A nanobody against region 4 of sigma-70

A tyrosine ringed by three nanobody phenylalanines is the landmark of this site on region 4 of sigma-70, the bacterial transcription factor. It sits on a helical face, beside an extended loop near the target's N-terminus. All structures and binding effects described here are calculated, and none has been measured.

Target sequence: MEDFKTRDFVKDFTEDERLFYLHEAGFNSREECLFKLRVYEEKTLWEAAELMGYSSRTIDRINRKMKRKIINAAPMYYRGISLQWR

Starting nanobody: QVQLVESGGGSVQAGGSLRLSCAASGVTGTIGFMGWFRQAPGKQREFVAAIVVGNGKTYYADSVKGRFTITRDNAKNTMYLQMDSLKPEDTAVYYCNAFVQLSEDYVRFYWGQGTQVTVSS

Predicted complex (target, then binder):
């Protein structure tokens, strides 16, 4: 049985993962902005809320939708990299 | 601790069918997706199929599309892989996996121990 390390949901993404989700997860503009702040600017969720001008409740809602879209797209990422392993 | 247990592997003639099962137990979070990978001797582990728990969407490797069907029983945290029209190239150890959100910010990939599928000419 192989276990992978526990990862921070977006923080520990590789550049390949970041680019994949930006193109394939179906983010709206607010979700994309939040994603970029988290992965490229390394902002906390609350720092991102301040920068985007949202309440904590609003940024939480955007974050949940963003994460749901990431989870829904994740199998397509793993399908794609398996082709590279041939 | 999350445990994944595969069953249903075995030997069949080409053109035959097998059904794999994967039961997940000890889940302490939310399963995002479950899937199957396979590994033939001397090759890297490759994606076979996956199903997203939240919306039921399925994904297949091109090499198995149209022949394999993944389904899931939400009530039992059990997923199935129906494998039809099997070819010798499908011979491998099949591993189920689960992508689990342990908390709001932490995820983990879990793997089963694998089940052997052998397809003879």
């Amino acid at each position: 049985m192989e276990d992978f390390k526990t990862r921070d949901f977006v923080k520990d993404f590789t550049e390949d993962e970041r680019l994949f989700y930006l193109h394939e997860a179906g983010f709206n503009s607010r979700e994309e902005c939040l994603f970029k702040l988290r992965v490229y600017e390394e902002k906390t969720l609350w720092e991102a809320a301040e920068l985007m001008g949202y309440s904590s409740r609003t940024i939480d809602r955007i974050n949940r939708k963003m994460k749901r879209k990431i989870i829904n797209a994740a199998p397509m990422y793993y399908r794609g990299i398996s082709l590279q392993w041939r | 601790q999350v445990q994944l247990v595969e069953s249903g592997g075995g030997s069949v003639q080409a053109g035959g069918s097998l059904r794999l099962s994967c039961a997940a137990s000890g889940v302490t979070g939310t399963i995002g997706f479950m899937g199957w990978f396979r590994q033939a001797p001397g090759k890297q582990r490759e994606f076979v199929a996956a199903i997203v728990v939240g919306n039921g969407k399925t994904y297949y490797a091109d090499s198995v599309k149209g022949r394999f069907t993944i389904t899931r029983d939400n009530a039992k945290n059990t997923m199935y892989l129906q494998m039809d029209s099997l070819k010798p190239e499908d011979t491998a150890v099949y591993y189920c996996n689960a992508f689990v959100q342990l908390s709001e910010d932490y995820v983990r990939f879990y793997w089963g121990q694998g089940t052997q599928v052998t397809v003879s000419s």

Numbering runs sequentially along each chain, not by an antibody scheme. The tyrosine is target Y78, touched at the outset by nanobody F33, F47 and F109. CDR2 covers target P75, while CDR3 runs along the target loop from D3 to F9. Each step mutates the nanobody and is compared with the reference, the best design so far.

1. G32->S/F99->V is predicted to bind far worse, and the starting design remains the reference. G32 in CDR1 only grazes target I71, as F99 in CDR3 does target I71 and Y78. The variant cannot be placed reliably on the target, and such faint original contacts do not explain why.

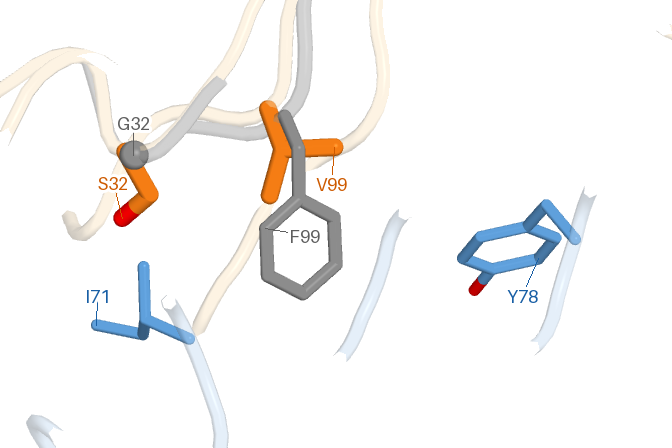
G32->S/F99->V overlaid on the reference pose near target I71 and Y78, with old side chains gray, new ones orange and target residues blue. Dashes in these pictures mark polar contacts in a single prediction; the description keeps to bonds found in a majority of the models.

2. A50->Y/D105->H ranks far lower and is dropped. In the reference, A50 in CDR2 rests against target P75, and D105 in CDR3 pairs its backbone with target F9 while lying close to the like-charged target D8. No trustworthy complex emerges. A tyrosine may not fit where alanine meets the proline, though the two mutations cannot be separated.

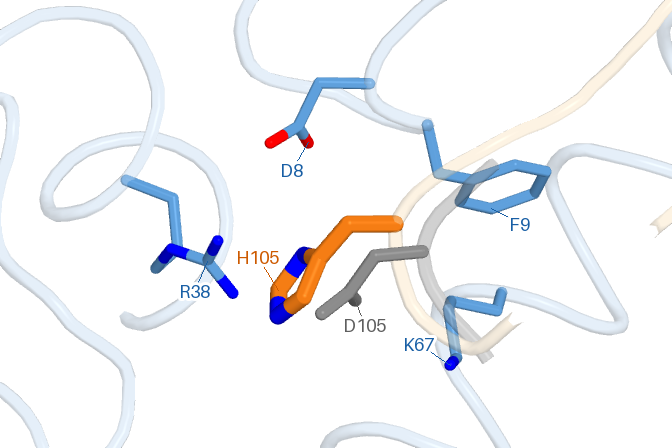
D105->H overlaid on the reference pose, with target D8, F9, R38 and K67.

3. Y106->F/F109->L, both in CDR3, is predicted to bind more tightly and becomes the reference. F106 keeps the tyrosine's contacts with target T6 and D8 but lets go of R7. L109 still touches target Y78 and trades side-chain packing against target F4 for a backbone hydrogen bond to it. Framework F37 now reaches that tyrosine too, and nanobody L102 and R108 gain contacts with the target loop, although E104 loses its salt bridge to target K67. The smaller leucine may let the chains settle closer.

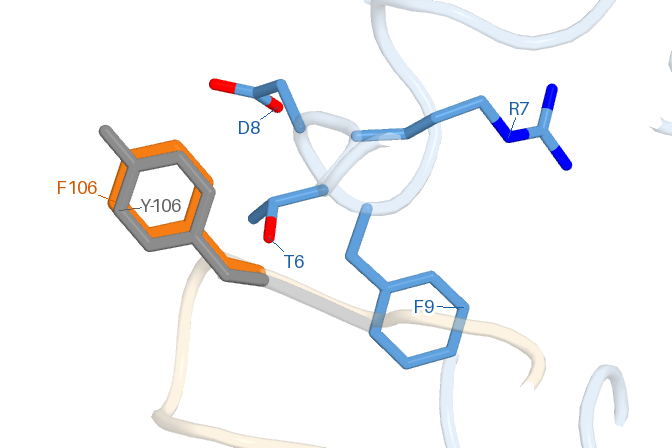
Y106->F beside target T6, R7, D8 and F9.

4. With F99->I/V107->D, predicted affinity is far higher, and both mutations are carried forward. The pose shifts. I99 sits against target F9 and I71, a hydrophobic pair well suited to a branched aliphatic side chain. CDR3 position 107 moves its backbone pairing from target R7 to F9, displacing nanobody D105, and the new aspartate forms a salt bridge with target K67. Nanobody F33 gains contact with target I71, while E104 comes near the like-charged target D60. The gain probably reflects this whole rearrangement.

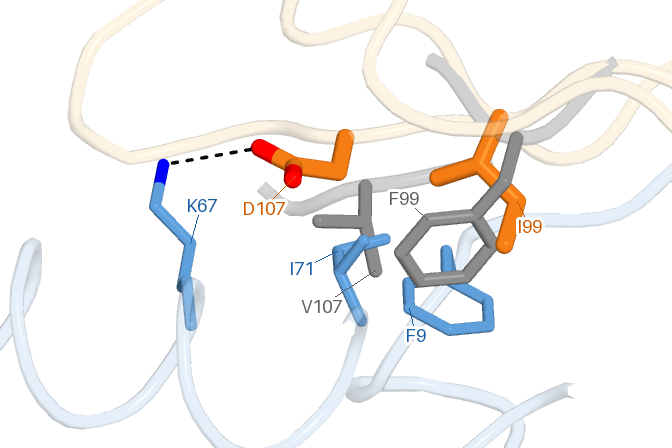
F99->I/V107->D with target F9, K67 and I71, the old binder overlaid on the new pose.

5. G32->H/D105->H ranks about level with the reference, which stays. H32 makes fuller contact with target I71, but nanobody F33 loses its own. In the shifted pose, D105 forms a salt bridge with target R38 and lies against L45; histidine gives up the bridge, stays by L45 and hydrogen-bonds to target D60. The exchanges seem to cancel, and H105 is evidently tolerable in this setting.

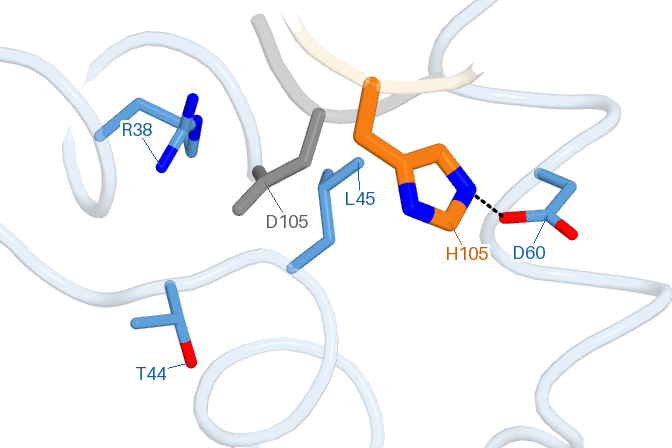
D105->H among target R38, T44, L45 and D60.

6. G32->S/D107->M is predicted to stabilize the complex and is adopted as the reference. S32 settles against target I71. M107 keeps the backbone bond to target F9 and the packing against F9 and K67, gives up the salt bridge, and reaches I71. A long, flexible, nonpolar side chain appears to suit this patch at least as well as a charge. S32 also featured in step 1, so the serine is not harmful in every setting.

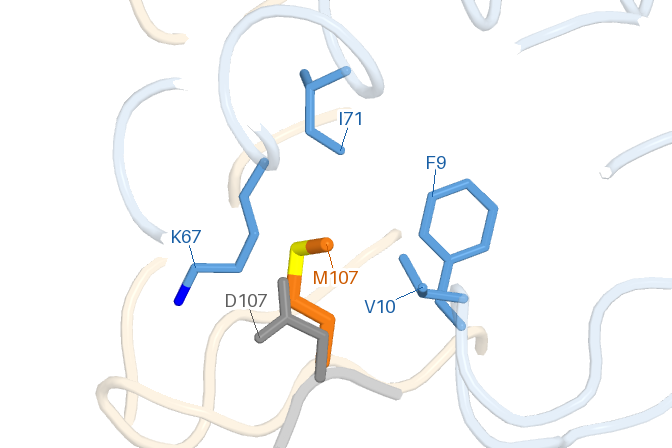
D107->M with target F9, V10, K67 and I71.

7. R108->W/L109->T is predicted to bind more weakly and is set aside. In the reference, R108 in CDR3 forms a salt bridge with target D8, while L109 now pairs its backbone with target R7 and leans on F9. Tryptophan spreads over target T6, R7 and D8 but cannot pair with the charge. Threonine keeps both of leucine's contacts, though with less nonpolar surface. Either change could account for the loss.

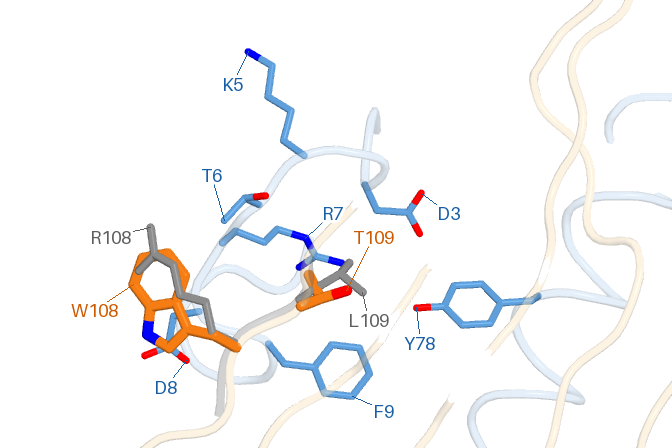
R108->W/L109->T along target K5 to F9, with Y78.

8. N55->D/Y59->H, both in CDR2, leaves predicted affinity essentially unchanged, so the reference holds. Position 55 only brushes target N72, whether amide or acid. H59 retains the tyrosine's contact with target P75 and loses that with M76, which suggests that the M76 contact contributes little.

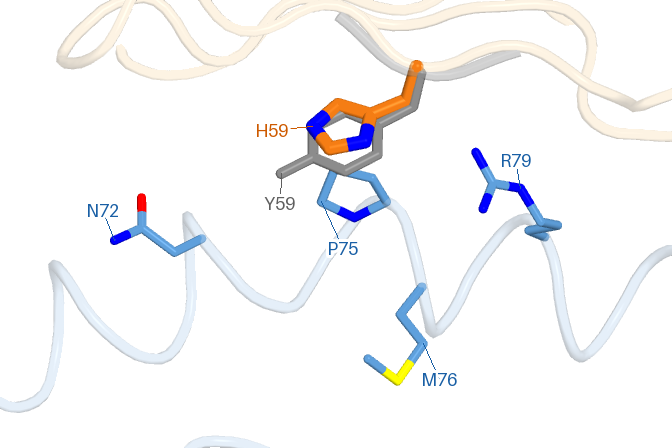
Y59->H near target N72, P75, M76 and R79.

9. M107->V/L109->I ranks far lower and goes no further. Both original residues pair their backbones with the target loop and touch target F9. The variant has no dependable placement. Valine is probably too short to span target F9, K67 and I71 as methionine does, although it was compatible with the starting pose.

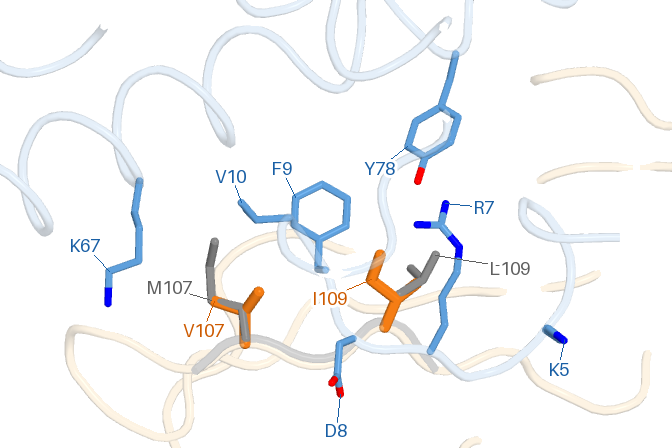
M107->V/L109->I overlaid on the reference pose, with target R7, F9, K67 and Y78.

10. Q101->A/L109->D is predicted to bind far worse and is discarded. Q101 in CDR3 hydrogen-bonds to target K67, which an alanine side chain cannot do, and aspartate would bring a charge to where leucine meets the ring of target F9. Both are plausible costs, but the modelled complex is too uncertain to show either.

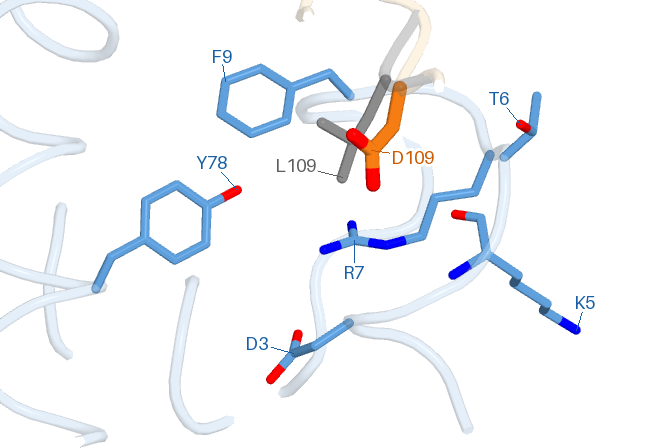
L109->D overlaid on the reference pose, with target R7, F9 and Y78.

11. For N97->F/Q101->W, predicted affinity is far lower, and the reference is unchanged. N97, at the base of CDR3, just skims target Y78, and phenylalanine finds no consistent partner. W101 lies against target K67 and I71 in place of glutamine's hydrogen bond. Meanwhile nanobody E104 loses its bonds to target N63 and R64, and L109 comes off target F9. The added bulk seems to unseat CDR3.

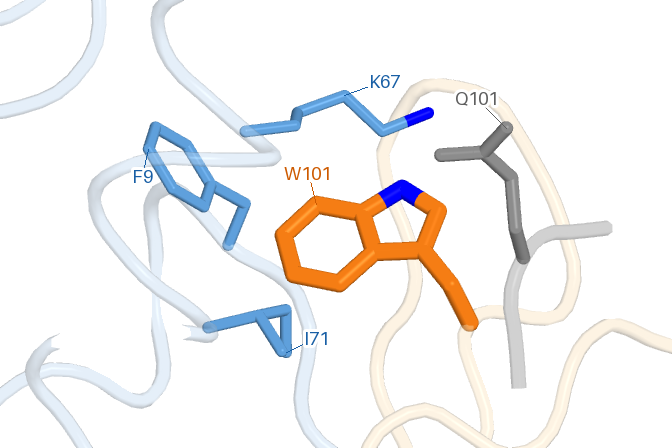
Q101->W beside target F9, K67 and I71.

12. F33->H/M107->V is predicted to destabilize the complex greatly and is not kept. F33 in CDR1 covers target A74, P75 and Y78, a largely nonpolar patch that should favor phenylalanine over histidine. As in step 9, which also carried V107, no credible pose is found, so the histidine's share is unknown.

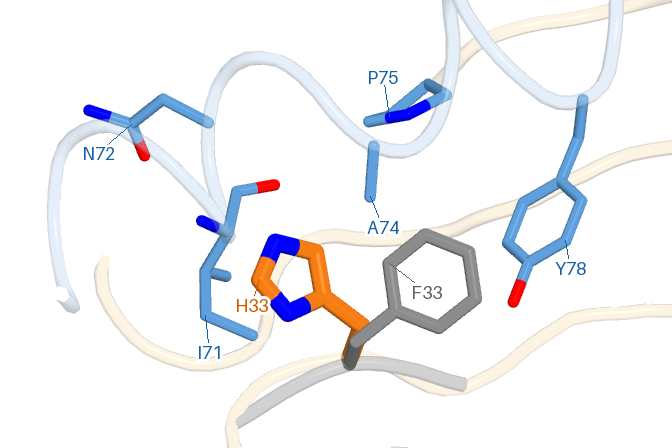
F33->H overlaid on the reference pose, with target I71, A74, P75 and Y78.

13. F33->V/L109->G ranks far below the reference, which stands. V33 touches target I71 but abandons A74, P75 and Y78. G109 keeps the backbone bond to target R7, with no side chain to offer F9. Nanobody A50 gains contact with target P75, and Q101 loses its bond to target K67. Backbone pairing apparently cannot make up for the missing hydrophobic packing.

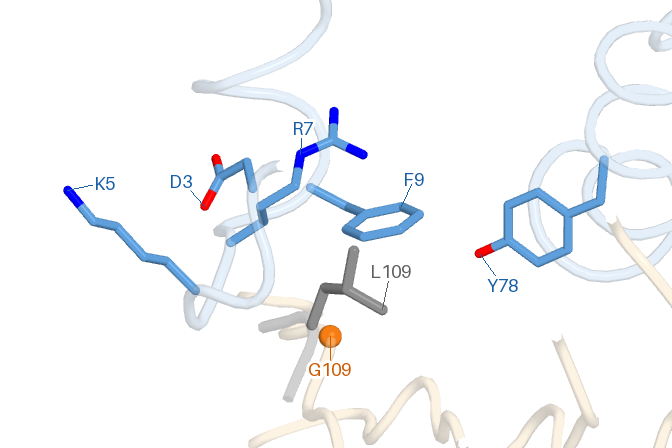
L109->G with target R7, F9 and Y78.

14. F33->R/Y110->M is predicted to bind far more weakly and is left behind. Arginine would put a charge on the nonpolar patch at target A74, P75 and Y78, and methionine removes the CDR3 ring that rests on target T6. The variant's position on the target is unresolved. The result fits a need for phenylalanine at 33 without isolating it.

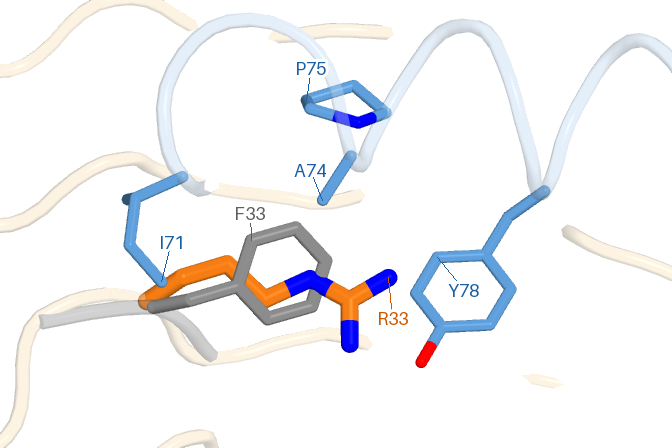
F33->R overlaid on the reference pose, with target I71, A74, P75 and Y78.

15. Y59->R/F106->L gives far lower predicted affinity, and neither mutation is retained. Two rings go at once, Y59 from target P75 and M76 and F106 from target D8, and no reliable arrangement results. Since histidine was tolerated at 59, that position may want a flat ring against the proline, though the leucine could equally be responsible.

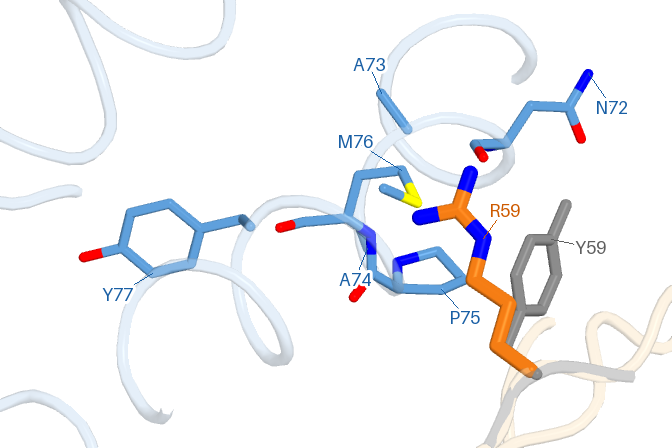
Y59->R overlaid on the reference pose, with target N72, P75, M76 and Y77.

16. I99->L/F106->Y ranks far lower, leaving the reference in place. L99 holds target F9 but no longer reaches I71. Y106 stays against target D8 and adds a hydrogen bond, and nanobody E104 moves away from target D60, both seemingly favorable. The lost I71 contact is the visible cost, hinting that side-chain shape matters at 99, but it hardly explains so large a drop.

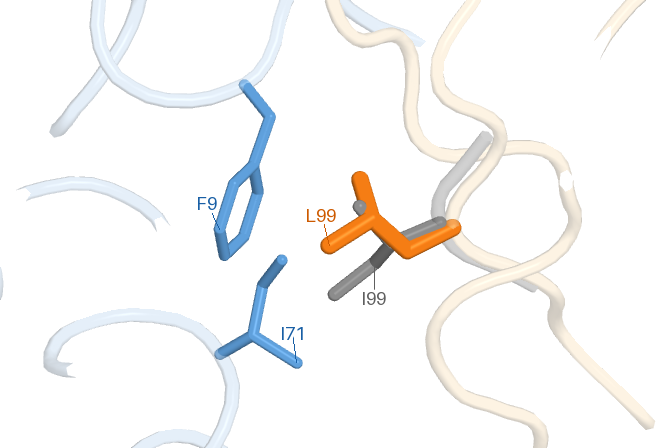
I99->L with target F9 and I71.

17. L109->N/Y110->F is predicted to bind worse and is passed over. N109 keeps the backbone bond to target R7 and swaps packing against F9 for a hydrogen bond to target Y78. F110 touches target T6 as tyrosine did, and framework W111 gains hydrogen bonds to the backbone of target F4 and K5. The new polar bonds apparently do not repay the lost nonpolar contact.

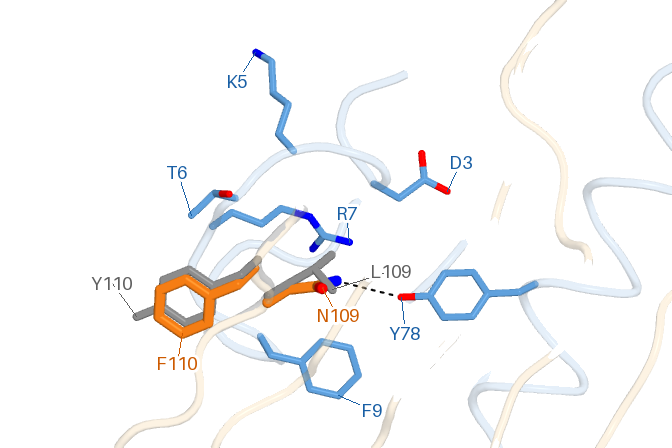
L109->N/Y110->F with target K5, T6, R7, F9 and Y78.

18. D105->L/L109->I lowers predicted affinity, and the reference is kept. L105 forfeits the salt bridge to target R38 and only grazes R38, L45 and K67. I109 preserves leucine's contacts and adds packing against target R7, while nanobody Q101 loses its bond to target K67. The missing polar interactions are a likely cause, since leucine, unlike the histidine of step 5, offers no substitute bond.

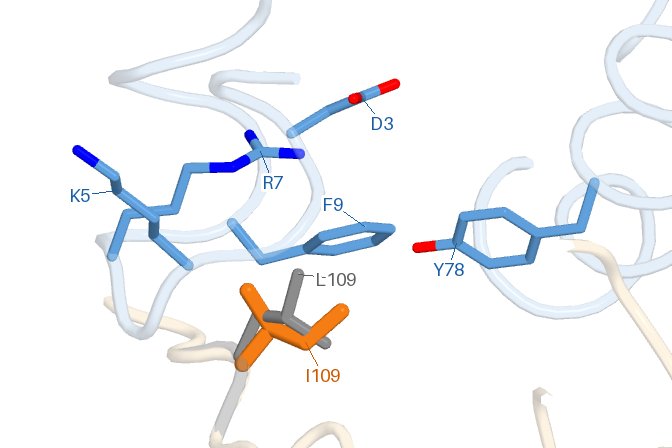
L109->I with target R7, F9 and Y78.

The best design overall is the one from step 6, carrying G32->S/F99->I/Y106->F/V107->M/F109->L. It is predicted to bind far better than the start, with a confidently modelled interface.

Final nanobody: QVQLVESGGGSVQAGGSLRLSCAASGVTGTISFMGWFRQAPGKQREFVAAIVVGNGKTYYADSVKGRFTITRDNAKNTMYLQMDSLKPEDTAVYYCNAIVQLSEDFMRLYWGQGTQVTVSS

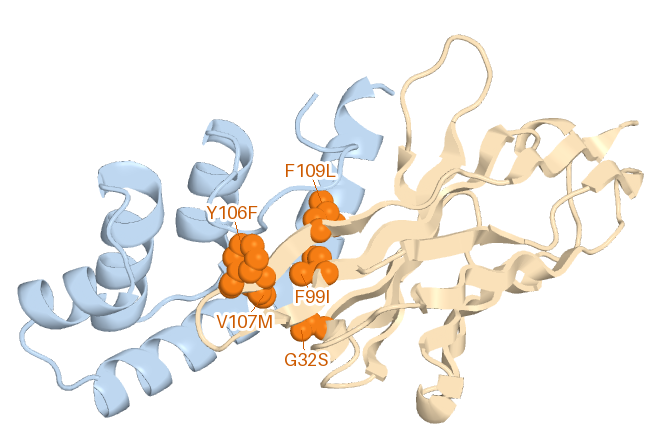
The whole final complex, with the target pale blue, the nanobody pale orange and side chains that differ from the start as orange spheres.

The predictions favor a binder that covers two nonpolar patches and runs a strand along the target's loop, though with mutations always paired, each individual preference is an inference. Target F9 and I71 take aliphatic side chains: isoleucine at nanobody position 99 and methionine at 107 touch both, leucine at 109 meets F9, and a small serine at 32 meets I71. Target A74, P75 and Y78 take aromatic rings, chiefly nanobody F33, supported by F37, F47 and a tyrosine or histidine at 59. The backbones of 107 and 109 pair with target F9 and R7, flanked by the rings of F106 and Y110.

Around this core, the favored design matches the target's charges, with nanobody D105 to target R38, E104 to R64, R108 to D8 and D62 to R79, plus a hydrogen bond from Q101 to target K67. The predictions argue against shrinking or charging position 33, putting small or polar residues at 109, returning to valine at 107, and crowding 97 and 101 with large rings. Even leucine for isoleucine at 99 is suspect, and an extra hydrogen bond is not expected to compensate for lost packing against target F9 or I71.